The binder covers a sheet of strands on the pyrimidine/purine nucleoside phosphorylase of Photobacterium profundum, along with the loop that begins the target's chain. It is a 67-residue minibinder that meets this surface with its second and third helices. Every structure and binding outcome here is computed, and none is measured.

Target sequence: MLNVNEYFEGQVKSIGFEAQGDRTSVGVMAAGEYTFGTAAPERMTVVKGSMDVKRPGHVEWETFNAGDDFEVPGDSSFEVKITSSTAYLCDYL

Starting binder: MTEEEFLKRFDKIVDEALDVQENDPDDYEKIDAVLNQARDLVTDFAKDNGKKKGAEYLAYFMLILSQ

Folding the sequences together gives this model.
């Protein structure tokens, strides 16, 4: 049975898939503001839409558009602002 | 698999998903089945065309299911 992961009262949904031990998830975020915690380091890729992101150690918010990626260190957190539904890919490093 | 072949199969799975949403929206077994079909197809497609491109199609499928 496949499980869809839901966060923030269903505003963020993701599904994981693996190939040979590599962990990747694909997800969708509705418009809103979110704070994500990290355990492992992550590489986030914007698939459709855009994200305004504030990462630890950065003074200002950064905008990432479709096709862009960014990394977040493990054992950390980052803030995201979404204006319209945005799809993303997350690789766990 | 080629992207043309993938799209033919993917479109059929999308049609099945829309049918489940319309006729059986609370049938978790049917919902899981169409999502598994989409994930399996995308996984096979990604072998030849890249994980990132596969993830893009799967994300669109999830957006369709969330409507």
């Amino acid at each position: 049975m496949l499980n869809v992961n839901e966060y923030f009262e269903g505003q963020v949904k993701s599904i994981g898939f693996e190939a040979q031990g590599d962990r990747t998830s694909v997800g969708v975020m509705a418009a809103g503001e979110y704070t994500f915690g990290t355990a492992a380091p992550e590489r986030m890729t914007v698939v459709k839409g855009s994200m305004d992101v504030k990462r630890p150690g950065h003074v200002e918010w950064e905008t990432f558009n479709a096709g862009d990626d960014f990394e977040v260190p493990g054992d950390s957190s980052f803030e995201v602002k979404i204006t319209s539904s945005t799809a993303y890919l997350c690789d766990y490093l | 698999m080629t992207e043309e072949e993938f799209l033919k199969r993917f479109d059929k799975i999308v049609d099945e998903a829309l049918d489940v949403q319309e006729n059986d929206p609370d049938d978790y077994e049917k919902i899981d089945a169409v999502l598994n079909q989409a994930r399996d197809l995308v996984t096979d497609f990604a072998k030849d065309n890249g994980k990132k491109k596969g993830a893009e199609y799967l994300a669109y499928f999830m957006l369709i299911l969330s409507q």

Each mutant is made from the running best and compared with it.

For binding to the target, L to Y at position 35 is predicted to be beneficial, and this mutant becomes the running best. In helix 2, the leucine rests on target L2 and I15, while the tyrosine keeps I15 and reaches V4. Binder D32 picks up target L2, and binder M62 gains target K13, so the benefit may extend beyond the ring itself.

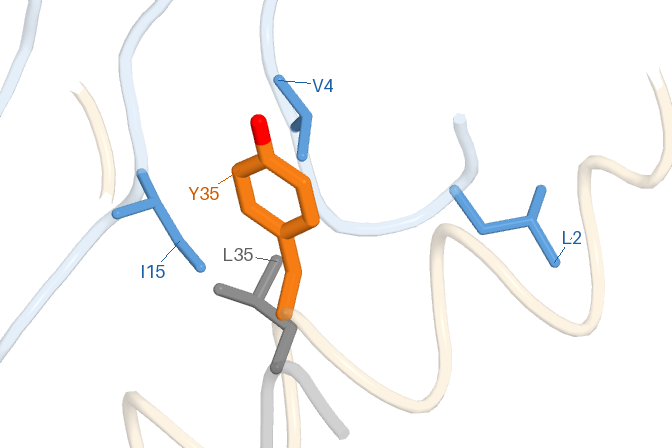
L to Y at position 35 beside target L2, V4 and I15, with the old side chain gray, the new one orange and target residues blue. Only one of the repeated predictions is pictured each time, with dashes for its possible hydrogen bonds; the text goes by what most predictions agree on, which may be fewer bonds.

If T to Q at position 43 is engineered into helix 2, the target is expected to find the binder an essentially unchanged partner, so T43 stays. Threonine grazes target F17 and E18, whereas glutamine leans on F17 and hydrogen-bonds to the E18 backbone. Losses elsewhere, including binder V42 against target F17, may cancel the gain.

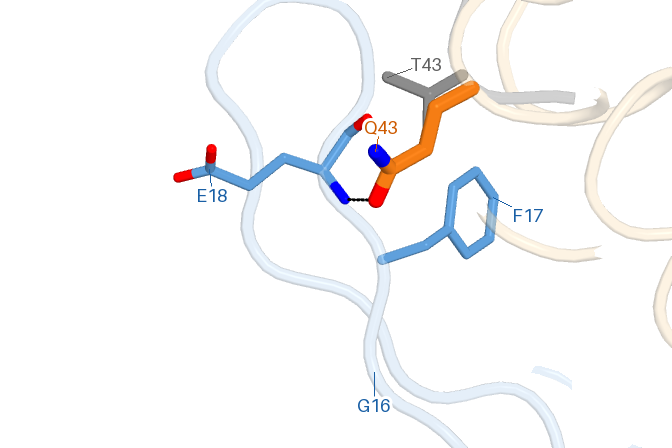
T to Q at position 43, with target G16, F17 and E18.

Consider G to M at position 54. Relative to the running best, predicted affinity is sharply lowered. This helix 3 glycine lies just within reach of target F17, and with methionine the binder cannot be placed reliably. There is probably no room for a long side chain here.

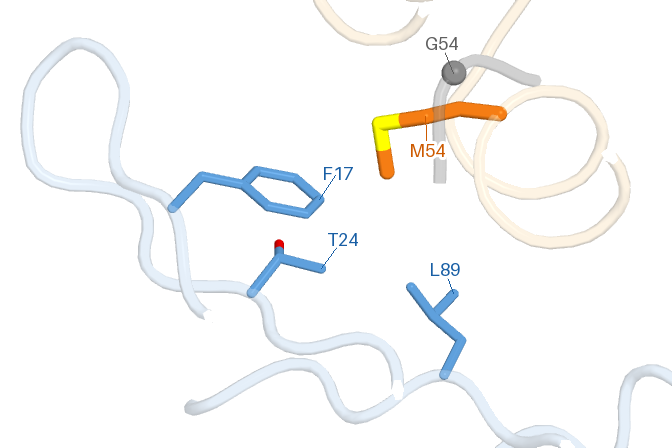
G to M at position 54, with target F17, T24 and L89.

For binding to the target, R to Y at position 39 with K to R at position 52 is predicted to be beneficial, and both are carried forward. In helix 2, position 39 trades contact with target I15 and a hydrogen bond to N3 for a ring against the nonpolar L2 and F17. In helix 3, K52 has no lasting partner, but arginine hydrogen-bonds to target T45 and lies along T45 and L89. This mutant alone cannot divide the credit.

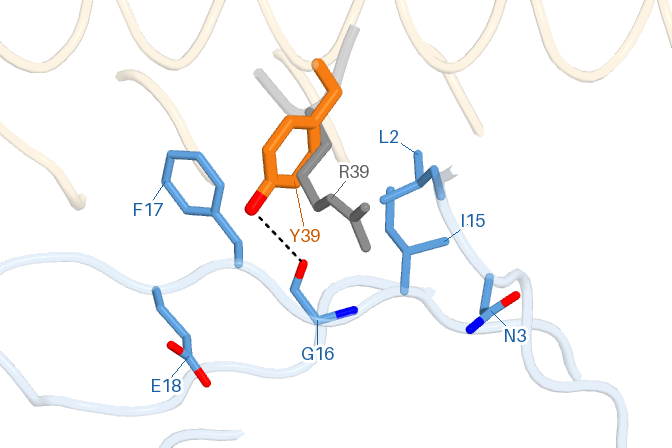
R to Y at position 39, with target L2, N3, I15 and F17.

If N to E at position 36 is engineered into helix 2, the modelled binder is much the same partner, and N36 stays. Asparagine only brushes target M1 and L2, while glutamate hydrogen-bonds to the L2 backbone. Such a bond may do little more than replace one with water.

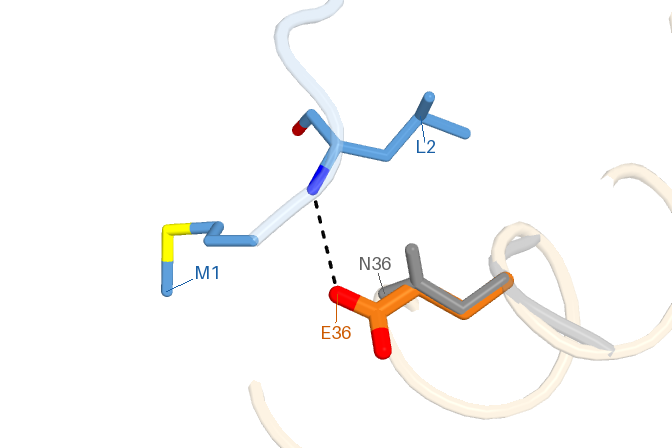
N to E at position 36, with target M1 and L2.

Consider D to F at position 32. Predicted affinity is lowered, so the mutation is dropped. The helix 2 aspartate hardly meets target M1, and phenylalanine settles on L2. However, binder Y35 loses target V4 and binder R52 no longer packs against target T45, suggesting that the ring disturbs the fit elsewhere.

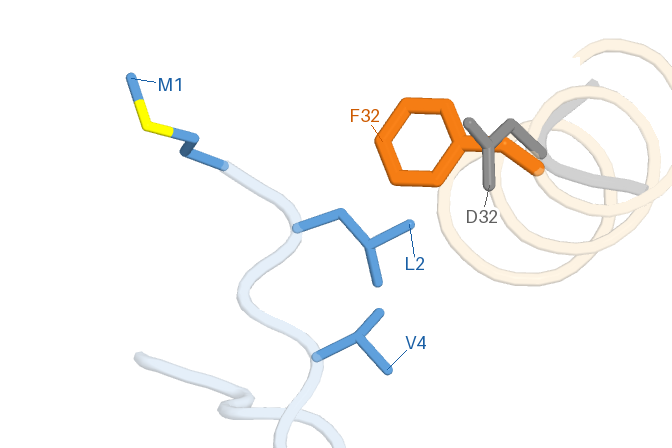
D to F at position 32, with target M1, L2 and V4.

For binding to the target, E to K at position 56 is computed to be beneficial, giving a new running best. Both side chains reach from helix 3 to target V47, while binder K51 gains contact with target D22 and a salt bridge to D91. Removing a negative charge may suit this acidic target.

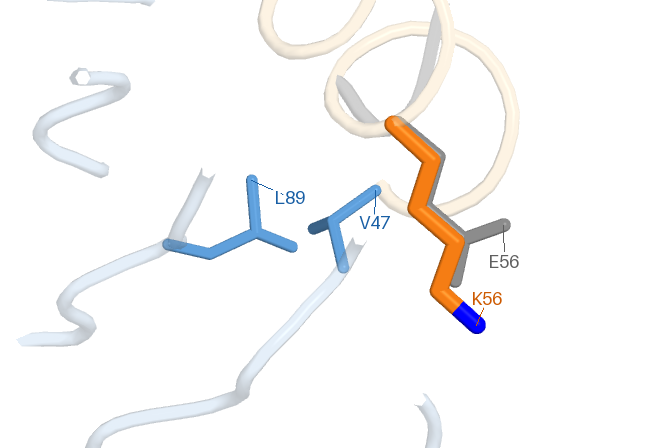
E to K at position 56, with target V47 and L89.

If A to H at position 55 and M to K at position 62 are engineered into helix 3, the target is expected to find the binder a far looser partner. Binder A55 nestles against target F17 and L89, and binder M62 spans target K13 to I15, V26 and G27. The mutant has no trustworthy binding arrangement. Crowding at 55, a buried charge at 62, or both could be responsible.

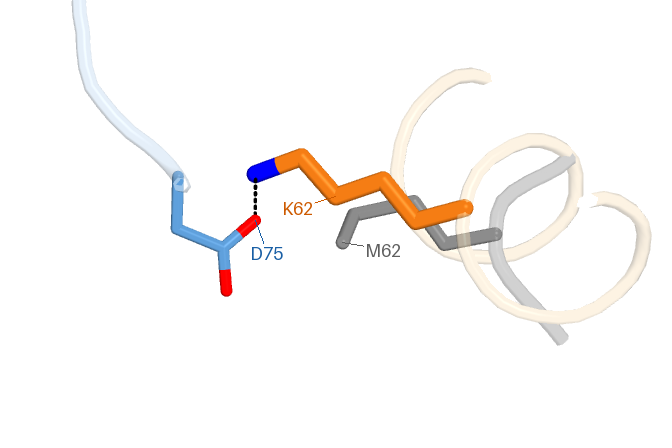
M to K at position 62, with target D75 and the earlier binder overlaid on the mutant's pose.

Consider N to W at position 36 with A to F at position 46. Predicted affinity is greatly lowered. In the running best, these helix 2 residues make modest contacts: N36 hydrogen-bonds to the backbone of target L2, and A46 skims target F17 and Q20. The mutant's placement is uncertain, perhaps because one or both rings are too bulky.

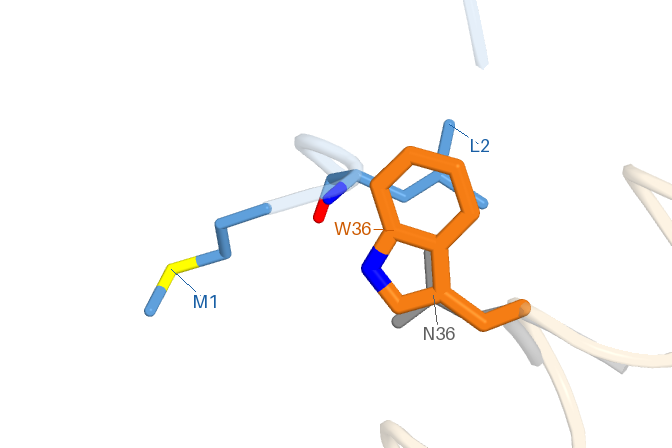
N to W at position 36, with target M1 and L2.

For binding to the target, D to N at position 32 is predicted to be harmful, so D32 remains. Asparagine sits more firmly on target M1 than aspartate does, but binder K51 loses its salt bridge to target D91, and binder L63 leaves target T86. The contacts do not explain why so small a change carries so far.

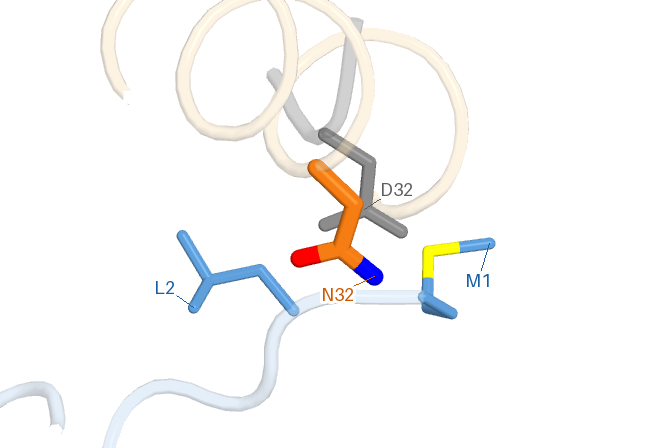
D to N at position 32, with target M1 and L2.

If Y to I at position 39 is engineered into the binder, it is predicted to be a much looser partner. Isoleucine keeps target L2 but exchanges F17 for I15, and binder Y35 loses target V4. Being hydrophobic is apparently not enough, and the tyrosine's broad ring and reach to target F17 probably matter.

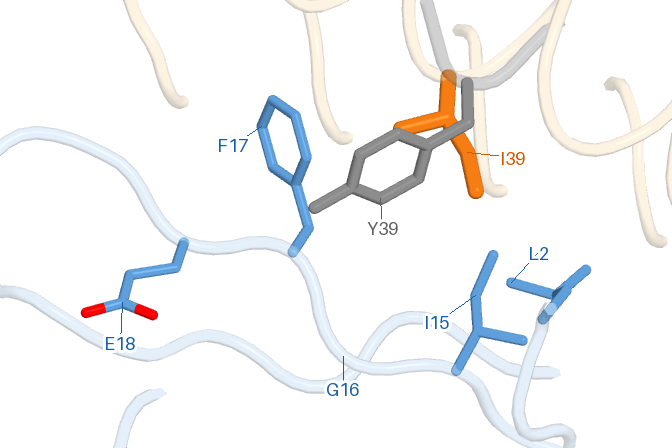
Y to I at position 39, with target L2, I15 and F17.

Consider Y to L at position 35, which restores the starting residue. Computed affinity is neither clearly raised nor lowered, and Y35 stays. Tyrosine covers target L2 and V4, and leucine only L2. The tyrosine's earlier advantage seems to depend on the rest of the binder, which has since changed.

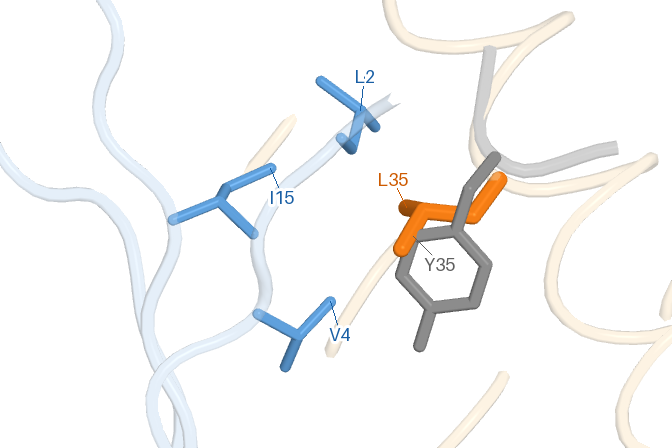
Y to L at position 35, with target L2, V4 and I15.

For binding to the target, A to N at position 59 is predicted to be very harmful. The helix 3 alanine sits against target V47, and with asparagine no dependable complex emerges. A larger, polar group probably fits poorly in this close, nonpolar contact.

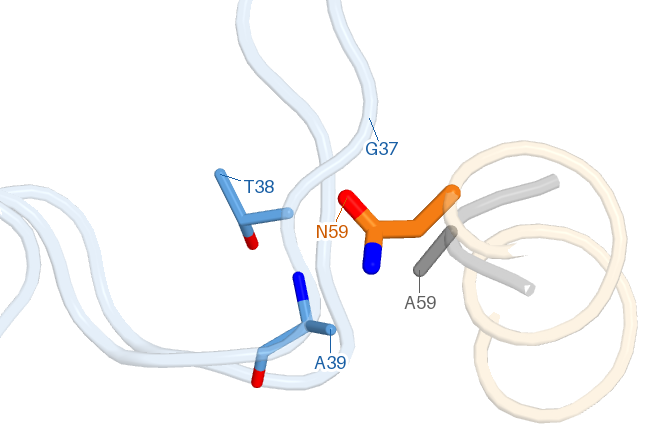
A to N at position 59, with target G37, T38 and A39 and the earlier binder overlaid on the mutant's pose.

If K to V at position 56 and L to Y at position 63 are engineered into helix 3, the target is expected to find a similar partner, and neither is kept. Valine makes only glancing contact with target V47, where lysine rested. Tyrosine retains target K48 and A87 but gives up the leucine's V28, S85 and T86. Unless the mutations offset each other, position 56 may not need a positive charge.

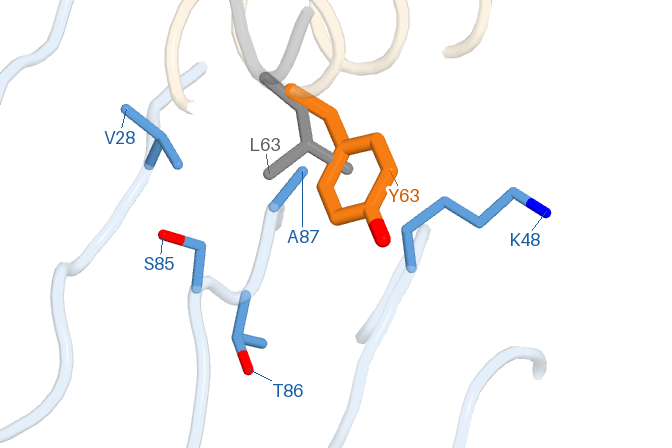
L to Y at position 63, with target V28, K48, S85, T86 and A87.

Consider R to S at position 52. Predicted affinity is about level, and R52 stays. Serine has no stable contact, forfeiting the arginine's hydrogen bond to target T45, packing against T45 and L89, and salt bridge to D91. These seem to add little, which points to binder Y39 as the likelier source of the earlier paired gain.

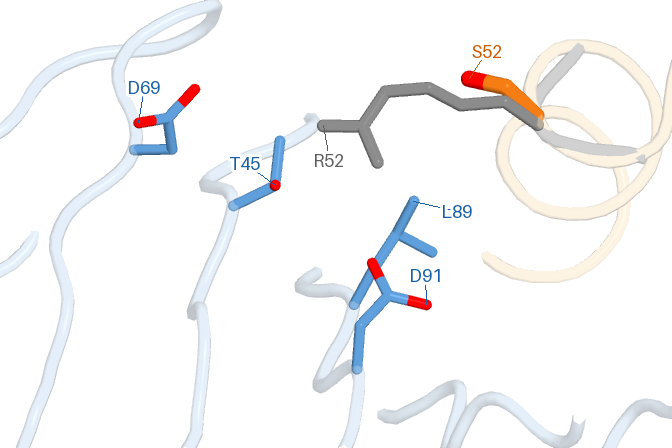
R to S at position 52, with target T45, L89 and D91.

For binding to the target, K to A at position 51 with A to S at position 55 is predicted to be inconsequential, and the pair is set aside. In helix 3, position 51 loses target F17, D22, T24 and D91, but keeps A19 and bonds to Q20 through its own backbone. Serine preserves the contacts of binder A55 with target F17 and L89, presumably because it is also small.

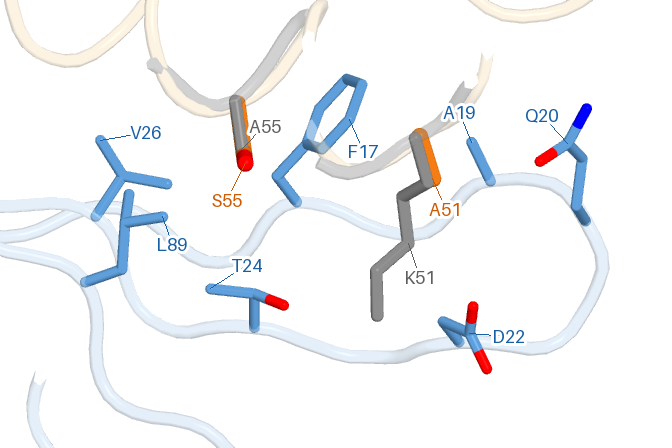
K to A at position 51 and A to S at position 55, with target F17, A19, Q20 and L89.

If K to F at position 51 is engineered into the binder, the target is expected to find it a far tighter partner, and it becomes the running best. The lysine's hydrogen bond to target T24 and salt bridge to D91 disappear. The ring keeps target F17, A19 and D22 and also presses against E18, R23 and T24. Covering this patch is plausibly worth more than polar bonds that compete with water.

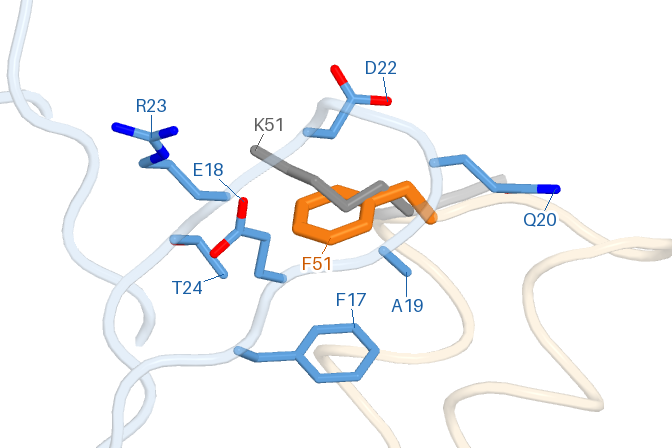
K to F at position 51, with target F17, E18, A19, D22, R23 and T24.

This last mutant is the best overall. It carries Y35, Y39, F51, R52 and K56, has a confidently modelled interface, and is predicted to bind far better than the starting design.

Final binder: MTEEEFLKRFDKIVDEALDVQENDPDDYEKIDAVYNQAYDLVTDFAKDNGFRKGAKYLAYFMLILSQ

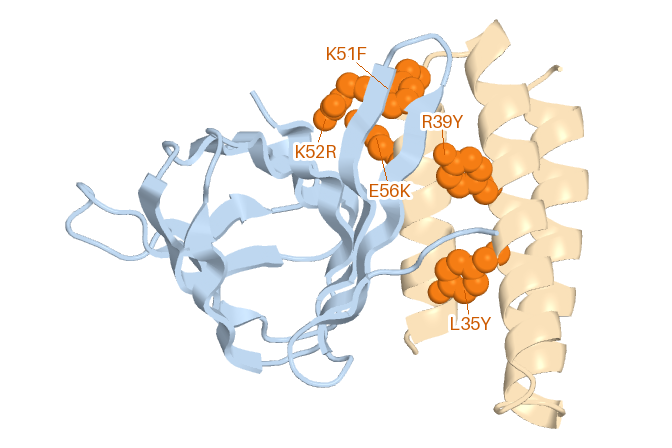
The whole final complex, with the target pale blue, the binder pale orange and the side chains that differ from the start as orange spheres.

The predictions favor a binder that surrounds target F17 with nonpolar surface, above all through two aromatic side chains: phenylalanine at 51, extending toward target T24, and tyrosine at 39, bridging to target L2. Binder L58, M62 and L63 cover the neighboring sheet around target I15, V26 and V28, though none is tested alone. Position 56 does better with lysine than glutamate, while 35, 43 and 52 show some tolerance.

The predictions also favor small residues where helix 3 approaches the sheet: glycine at 54, alanine or perhaps serine at 55, and alanine at 59. They argue against bulk at 54 or 59, isoleucine at 39, and phenylalanine or asparagine in place of binder D32, as well as the pairs H55 with K62 and W36 with F46. On this surface, they reward a well-placed ring more than an extra hydrogen bond or salt bridge.